# Study Guide: Swaps at an Antibody Interface

The target is a small, acid-soluble spore protein of the alpha/beta type from Bacillota.

Target sequence: MPKNAKSPSGKGKQKKPKELTPLDRLKLEIAKELGLAEKIASAGWAELTAAESGRLGGVLNRRLKELQLAIGPKGTLIPTAKS

Starting antibody Fv, VH and VL, each numbered sequentially: VH: QVQLVQSGAEVKKPGSSVKVSCKASGGSFSNYIFGWVRQAPGQGLEWVGSVLPFNGITNYARKFQGRVTITADKSSNIAYMELTSLRFEDTAVYYCARRPLYYDTDDDYYDDDDQEVWGQGTTVTVSS VL: QSALTQPPSASGSPGQSVTISCTGTYNDPVYLDYASWYQQHAGKVPKLMIFETSMRASGVPDRFSGSKSGNTASLTVSGLQAEDEADYYCSSFMLLKLMWVFGGGTKLTVL

A model of the two together, with the target as the first chain:
């Protein structure tokens, strides 16, 4: 269920950091599972080999399918259609 | 504003089963993850397992696989944890907790609806 | 047994600051991204204090702060008060596993 029509928040609440989307966070979670997190932190995403990048993407896609989730607008997580 | 209200304390014999309920009131049930965490006397917090209410998909800690079943009933907004083949070491307070799948980036601010919430706990005592 | 390592105890005098650490196992420097911290008084339910590394939960005073450096998350309690005496747990949440991971807890004593 995507979030929409959210009530306006009053000032005084904590502002969210703008650094990472939900998709970015999932990529980091998978990177931890694959032992790539230190490489990404020190050398950046661009230093992943094609095999490493492909493996990360494949795991992400499989895990999302297993949870019946998909990537929605702005890297959000939404339920897939009925299965 | 959401509250998680759990069923009352249980005293059980070894080898029996217990089913603890966790009712979410005052808030949404879908789009959240419900988990169960236990705490034995004098011990720390231990994750038991979780469920996604919108589709019923679960994951359990390895030590509970085969003995635990976690479910969610969307129509009543109740999550359940059933633990079978009870042992003395299963004596603990069992908490349910609800958190969002992710913190929404469309809103520049966090609000109470996105905050993780815990139930009051259910004491399960396994005693002969 | 926990995958997150905390000191078993910490202490400070009223008005001082205390920092409690939480370090991930197996040298994963991003393992503690988005750490949470809970306060638990004896006989009470854990209360969420910090989520997303550094965001205070609703109603938590600003003398509680969270941060992360490398593979270590930290909870700092400044202006220490008697009611801060409690057990403190860190946690990480693994979304794709639907899984809370907890530290072993730290007993904070106010002298």
């Amino acid at each position: 269920m995507p979030k929409n029509a959210k009530s306006p928040s009053g000032k005084g609440k904590q502002k969210k950091p703008k650094e990472l989307t939900p998709l970015d966070r999932l990529k980091l979670e998978i990177a931890k599972e694959l032992g790539l997190a230190e490489k990404i932190a020190s050398a950046g995403w661009a230093e992943l080999t094609a095999a490493e990048s492909g493996r990360l993407g494949g795991v992400l896609n499989r895990r999302l399918k297993e949870l019946q989730l998909a990537i929605g607008p702005k890297g959000t997580l939404i339920p897939t259609a009925k299965s | 504003q959401v509250q998680l209200v759990q069923s009352g304390a249980e005293v059980k014999k070894p080898g029996s089963s217990v089913k603890v309920s966790c009712k979410a009131s005052g808030g949404s049930f879908s789009n959240y993850i419900f988990g169960w965490v236990r705490q034995a006397p004098g011990q720390g917090l231990e994750w038991v397992g979780s469920v996604l209410p919108f589709n019923g998909i679960t994951n359990y800690a390895r030590k509970f696989q085969g003995r635990v079943t976690i479910t969610a009933d969307k129509s009543s907004n109740i999550a359940y944890m059933e633990l079978t083949s009870l042992r003395f070491e299963d004596t603990a307070v069992y908490y349910c907790a609800r958190r969002p799948l992710y913190y929404d980036t469309d809103d520049d601010y966090y609000d109470d609806d996105d905050q993780e919430v815990w139930g009051q706990g259910t004491t399960v005592t396994v005693s002969s | 047994q926990s995958a997150l390592t905390q000191p078993p105890s910490a202490s400070g005098s009223p008005g001082q600051s205390v920092t409690i650490s939480c370090t991930g196992t197996y040298n994963d420097p991003v393992y503690l991204d988005y750490a949470s911290w809970y306060q638990q008084h004896a006989g009470k339910v854990p209360k969420l204090m910090i989520f997303e590394t550094s965001m205070r939960a609703s109603g938590v005073p600003d003398r509680f702060s969270g941060s992360k450096s490398g593979n270590t998350a930290s909870l700092t309690v400044s202006g220490l008060q008697a009611e801060d005496e409690a057990d403190y747990y860190c946690s990480s949440f693994m979304l794709l596993k639907l899984m809370w991971v907890f530290g072993g807890g730290t007993k904070l004593t106010v002298l």

Nothing here was measured in a lab: the structures are computed, and each effect is called from a prediction model's own scoring of the interface.

## Round 1: VH I57V, T58A, T105P with VL M94F

Problem: In the parent (the best design so far), VH I57 in CDR-H2 touches target L67 and Q68, while T58 has no steady contact. VH T105 in CDR-H3 rests on target P22, and VL M94 in CDR-L3 only grazes E29. Is predicted binding to the target diminished in the variant with all four swaps?

Solution: No, it is predicted to be undiminished, but not improved either, so the parent stays. V57 keeps both contacts, P105 adds target T76, and F94 settles more firmly on E29. The contacts don't explain why these additions bring no gain.

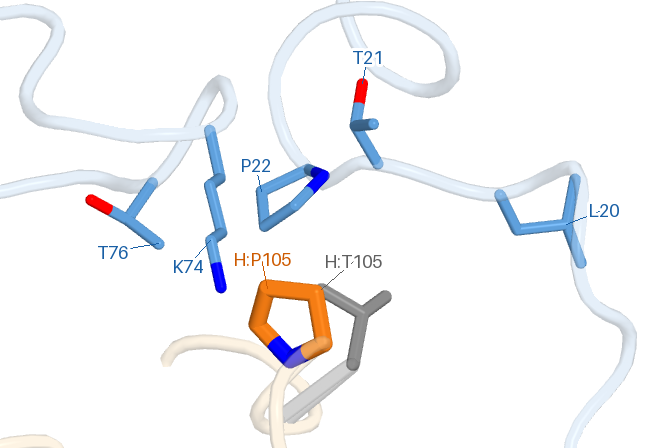
VH T105P near target L20, T21, P22, K74 and T76, with the old side chain gray, the new one orange and the target's residues blue. Throughout, dashed lines are the polar contacts of just the one model drawn; the description keeps to bonds found in a majority of the models.

## Round 2: VH I57V, T105P

Problem: This pair repeats two of the previous swaps on the same parent, leaving T58 and M94 alone. I57 again starts on target L67 and Q68, and T105 on P22. If the pair were adopted, would it be worth keeping for predicted binding?

Solution: Yes, predicted binding improves with it, and both swaps carry forward. V57 and P105 make the same contacts as in Round 1, and VH L101 now reaches target L77. Since those contacts match, the likely inference is that T58A, M94F or both held the larger set back.

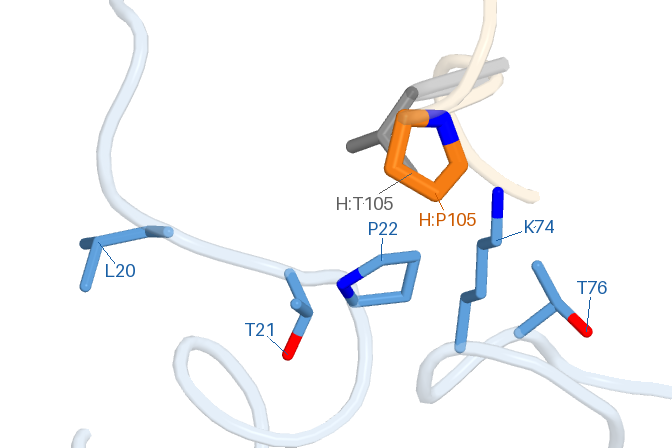
VH T105P beside target L20, T21, P22, K74 and T76.

## Round 3: VH N31K, L101W, Y110E with VL R56Q

Problem: VH Y110 in CDR-H3 pairs backbone to backbone with target Q14 and covers Q14 through P17. VH L101 touches L69 and L77, N31 has no steady contact, and the backbone of VL R56 in CDR-L2 bonds to Q14. Might this variant be expected to bind the target more poorly?

Solution: Yes, poorer binding is predicted, and the parent stays. E110 leaves the Q14–P17 stretch for a salt bridge with target K6, W101 keeps only L77, and Q56 keeps its backbone bond. The pose shifts, and VH F54, D104 and P105 each lose a contact. Perhaps one new charge pair cannot repay those losses, but no single swap can be blamed.

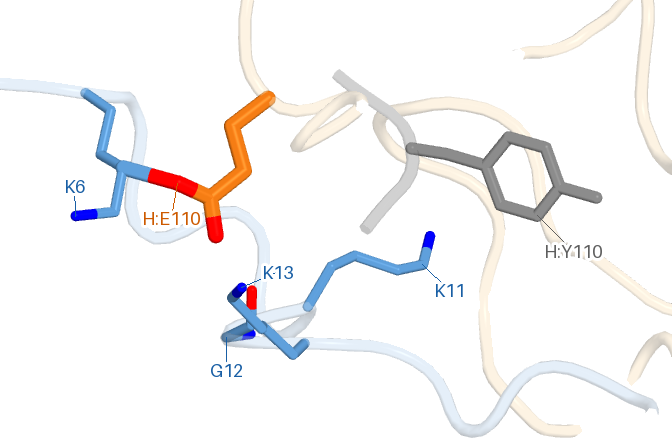
VH Y110E near target K6, K11, G12 and K13, with the old binder laid onto the new pose.

## Round 4: VL M94S, L96Y

Problem: Both residues sit in CDR-L3. M94 grazes target E29 and E33. L96 lies against L26, E29, I30 and R63, and its backbone bonds to E29. Would you say the pair is a gain or a loss for predicted binding?

Solution: Seemingly a gain, so both swaps join the parent. S94 hydrogen-bonds to E29. Y96 keeps its predecessor's contacts, adds E33 and V59, and gains a backbone bond to R63. Tyrosine's broad aromatic ring plausibly suits this mixed greasy and charged patch, though the two swaps are not separated.

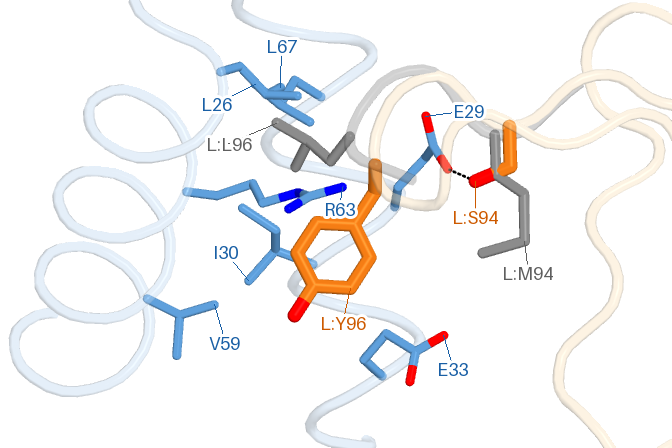
VL L96Y and M94S near target L26, E29, I30, E33, V59, R63 and L67.

## Round 5: VH F54Y with VL L95R

Problem: VH F54 in CDR-H2 rests on target P79, and the backbone of VL L95 in CDR-L3 bonds to E29. True or false: compared with the parent, this pair changes predicted binding very little.

Solution: False; predicted binding deteriorates badly, and the parent stays. Y54 has no steady contact, while R95 loses the E29 bond and only brushes P79. The pose shifts, and VH Y102 leaves P22. A bulky, charged arginine is probably a poor stand-in for leucine here, but F54Y may share the cost.

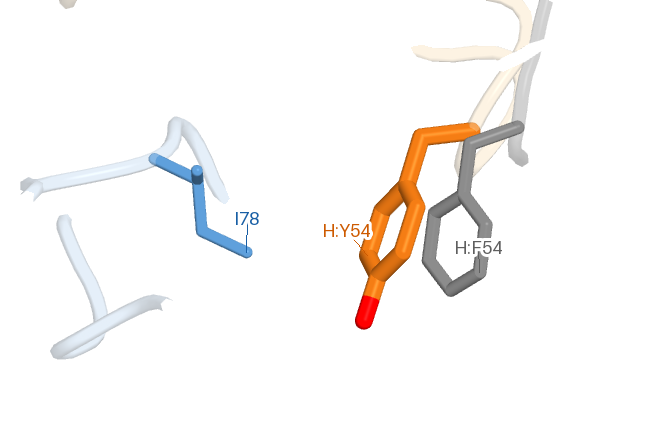
VH F54Y near target I78, with the old binder laid onto the new pose.

## Round 6: VH D111G, D113S

Problem: Both aspartates sit in CDR-H3, and neither has a steady contact with the target. Is predicted binding diminished when both are replaced?

Solution: No, it is about the same by prediction, and the parent stays. G111 merely brushes target K13, and S113 touches nothing steadily. Nearby, VH D108 gains a salt bridge with K18. These two acids probably contribute little because they had no contacts to lose, even with a lysine-rich stretch close by.

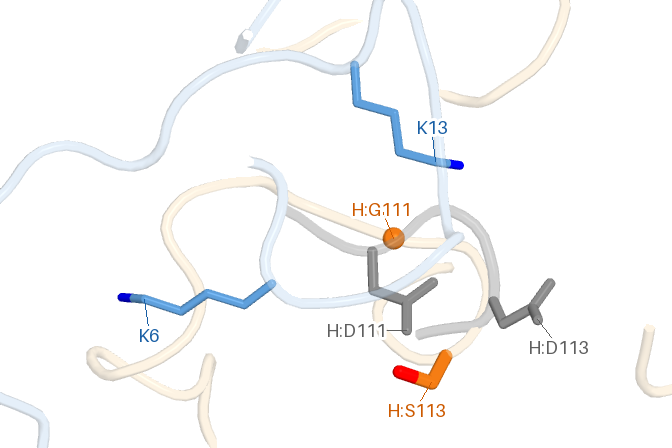
VH D111G and D113S near target K6 and K13.

## Round 7: VL L95M, L98V

Problem: In CDR-L3, L95 bonds through its backbone to target E29, and L98 rests on L67. If this pair were adopted, would it be worth keeping for predicted binding?

Solution: Not especially; predicted binding barely changes, and the parent stays. M95 keeps the E29 bond and adds P22, R25 and L26, while V98 only grazes R63 and L67. The longer methionine's gains may be offset by the shorter valine's weaker hold.

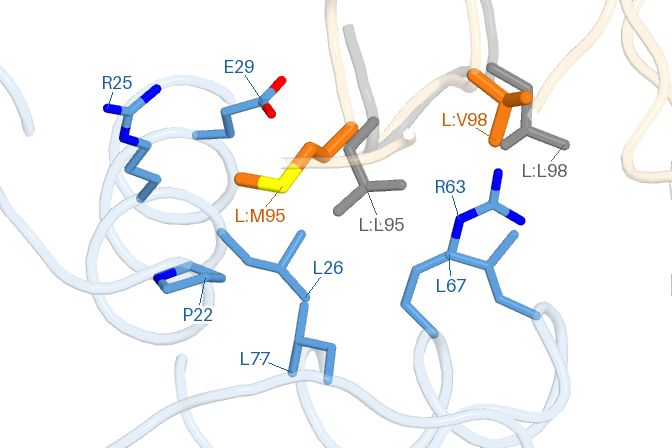
VL L95M and L98V near target P22, R25, L26, E29, R63, L67 and L77.

## Round 8: VH N55S, Y109P, Y110D with VL K97R

Problem: The side chain of VH N55 in CDR-H2 bonds to the backbone of target L67 and touches Q68. In CDR-H3, Y109 covers K13, Q14 and K15, while Y110 pairs with the backbone of Q14 and touches Q14, K16 and P17. VL K97 in CDR-L3 holds a salt bridge with E33. Might this variant be expected to bind more poorly?

Solution: No; it is predicted to bind better, and all four swaps carry forward. S55 gives up the hydrogen bond but touches both L67 and Q68. R97 keeps the salt bridge, as its matching positive charge would suggest. P109 only brushes Q14, D110 touches nothing steadily, and the pose shifts. The contacts don't explain the gain, since more are lost than won.

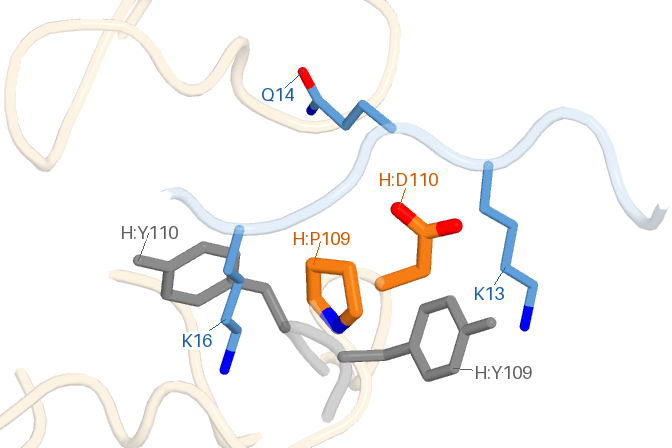
VH Y110D and Y109P near target K13, Q14 and K16, with the old binder laid onto the new pose.

## Round 9: VH S55N, Y102F with VL P29A, Y96L

Problem: VH S55 rests on target L67 and Q68. VH Y102 in CDR-H3 touches P22 and L77, and its side chain bonds to L77's backbone. VL P29 in CDR-L1 covers K32 and E33, and Y96 spans L26 to R63. Is this set a gain or a loss for predicted binding?

Solution: Seemingly a loss, and a large one; the parent stays. N55 regains the bond to L67's backbone, but F102 loses its bond to L77, A29 loses its contacts, and L96 gives up V59 and the backbone bond to R63. Phenylalanine lacks the hydroxyl needed for Y102's bond, which may be part of the cost.

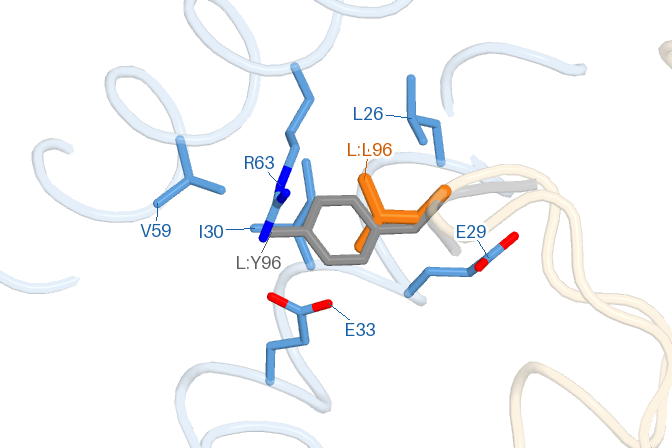
VL Y96L near target L26, E29, I30, E33, V59 and R63.

## Round 10: VH S55N with VL Y96L

Problem: Two of the previous swaps return without the others. S55 again starts on target L67 and Q68, and Y96 on its broad patch around E29 and R63. True or false: compared with the parent, this pair changes predicted binding very little.

Solution: False; predicted binding again falls far, and the parent stays. N55 makes its bond to L67's backbone, and L96 keeps everything but V59. The pose shifts, and VL Y34 loses its hydrogen bond to E19. The pair alone seems enough to cause a large drop, perhaps partly because leucine lacks tyrosine's ring.

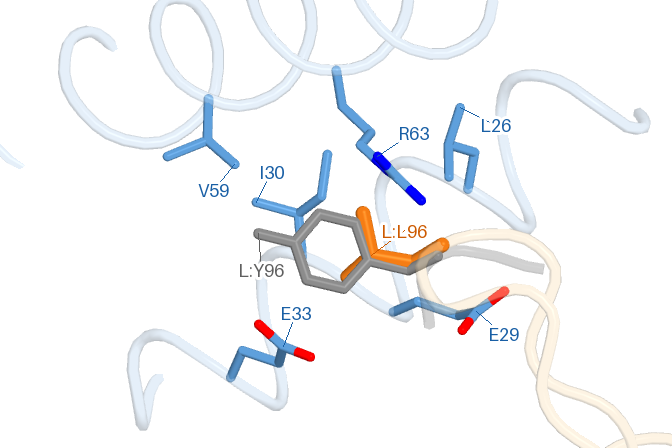
VL Y96L against target L26, E29, I30, E33, V59 and R63.

## Round 11: VL Y31F, E52Q

Problem: VL Y31 in CDR-L1 lies on target K32, and E52 in CDR-L2 forms a salt bridge with R25. Is predicted binding diminished in this variant?

Solution: Yes, it is predicted to be diminished, and the parent stays. F31 touches L28, E29 and K32, but Q52 only grazes E19 and R25. The pose shifts, and VL D33 loses its salt bridge with K32. Neutral glutamine cannot replace glutamate's charge opposite R25, a likely part of the loss.

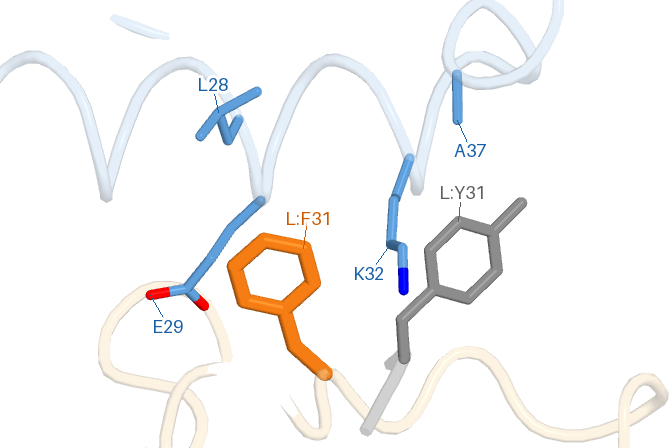
VL Y31F near target L28, E29, K32 and A37.

## Round 12: VH F54V, Y102R

Problem: VH F54 now covers target Q68, P79 and K82. VH Y102 touches P22 and L77 and bonds to L77's backbone. If this pair were adopted, would it be worth keeping for predicted binding?

Solution: No, predicted binding declines with it, and the parent stays. V54 keeps only P79, and R102 merely brushes P22, T76 and L77. VH D106 does regain a salt bridge with K74. Valine's smaller size may explain the lost reach at 54, though Y102R could matter as much.

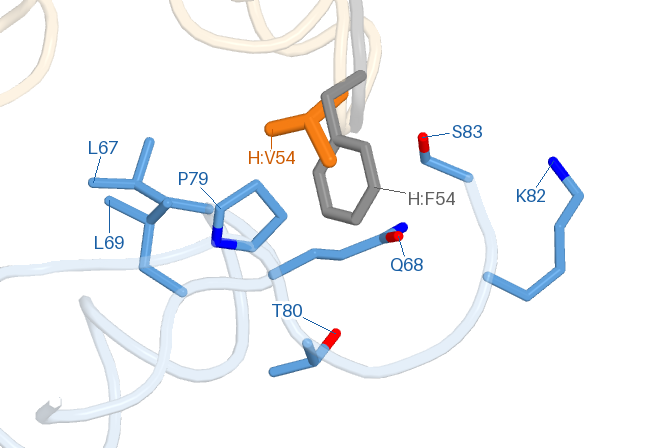
VH F54V near target L67, Q68, L69, P79, T80, K82 and S83.

## Round 13: VH D108W with VL Y31W

Problem: VH D108 in CDR-H3 has no steady contact, and VL Y31 rests on target K32. Might this variant be expected to bind the target more poorly?

Solution: No; predicted binding is similar, and the parent stays. W108 lands on K16, while W31 trades K32 for L28 and VL P29 loses E33. Contacts gained and lost may roughly cancel.

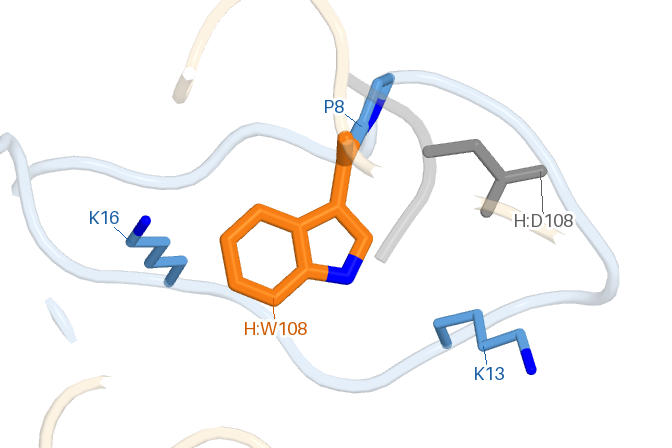
VH D108W near target P8, K13 and K16.

## Round 14: VH L52E with VL Y96R

Problem: VH L52 in CDR-H2 grazes target L67, and VL Y96 holds its broad patch from L26 to R63. Is this pair a gain or a loss for predicted binding?

Solution: Seemingly a loss, and a large one; the parent stays. The model cannot place this variant with confidence, so there are no new contacts to interpret. Charged arginine probably suits Y96's partly greasy surroundings poorly, but L52E is not ruled out.

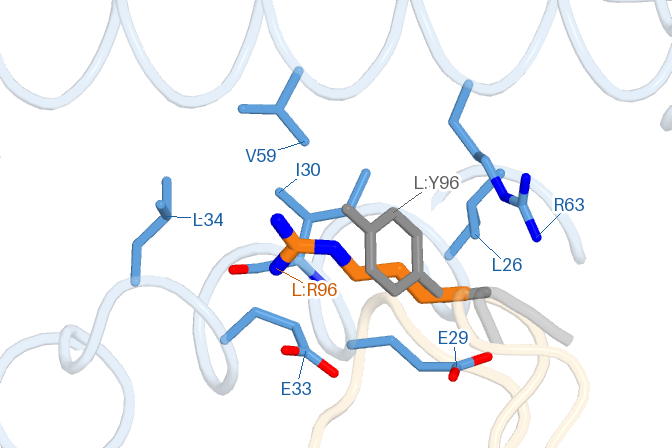
VL Y96R near target L26, E29, I30, E33, L34, V59 and R63, with the variant laid onto the earlier design's pose.

## Round 15: VH S55N with VL S94R

Problem: VH S55 touches target L67 and Q68, and VL S94 hydrogen-bonds to E29. True or false: compared with the parent, this pair changes predicted binding very little.

Solution: False; predicted binding deteriorates badly, and the parent stays. N55 bonds to L67's backbone, but R94 only grazes E29 and E33, forming no salt bridge despite its opposite charge. VL D33 also loses K32. Losing the compact serine's bond to E29 may contribute.

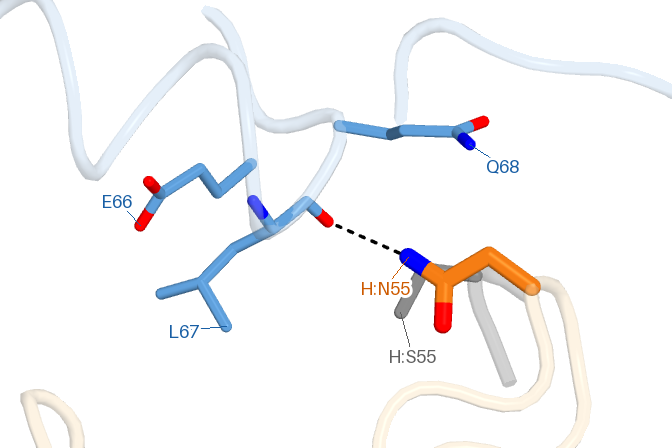
VH S55N near target E66, L67 and Q68.

## The Design That Stands

The parent from Round 8 remains the overall best, predicted to be far better than the start. It carries VH N55S, I57V, T105P, Y109P and Y110D, with VL M94S, L96Y and K97R.

Final VH and VL: VH: QVQLVQSGAEVKKPGSSVKVSCKASGGSFSNYIFGWVRQAPGQGLEWVGSVLPFSGVTNYARKFQGRVTITADKSSNIAYMELTSLRFEDTAVYYCARRPLYYDPDDDPDDDDDQEVWGQGTTVTVSS VL: QSALTQPPSASGSPGQSVTISCTGTYNDPVYLDYASWYQQHAGKVPKLMIFETSMRASGVPDRFSGSKSGNTASLTVSGLQAEDEADYYCSSFSLYRLMWVFGGGTKLTVL

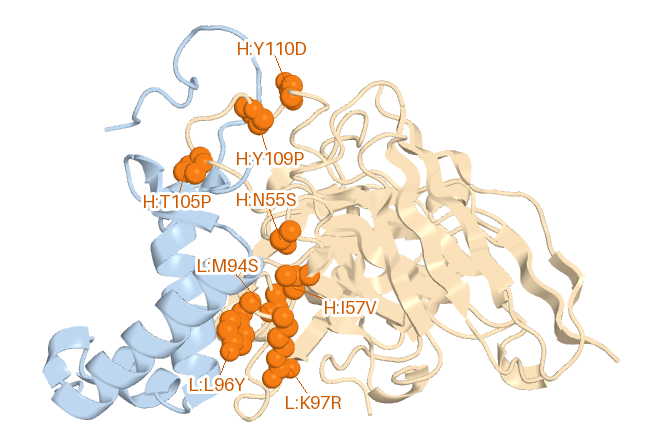
The whole final complex, with the target pale blue, the binder pale orange and the side chains that differ from the start as orange spheres.

## What This Target Wants from a Binder

The predictions favor a broad aromatic side chain at VL 96, against target L26, I30 and V59 and beside E29, E33 and R63. Tyrosine arrives with a gain, while leucine and arginine come with large losses, always alongside another swap. At VL 94, small, polar serine fits next to E29; arginine appears in a poor pair. VL 97 keeps a positive charge for E33, and VL 52 seems to want a negative one for R25.

On VH, phenylalanine at 54 looks best for reaching P79, and tyrosine at 102 serves P22 and L77. Their replacements appear only in losing sets, so the evidence is suggestive. Serine at 55 is favored in the final setting: asparagine returns three times, each time with a large predicted loss, but never alone.

Avoid arginine at VL 95, where methionine appears tolerable. Don't count on extra contacts or charges alone: several variants gain them without predicted improvement. Whether any of these designs really binds remains unknown.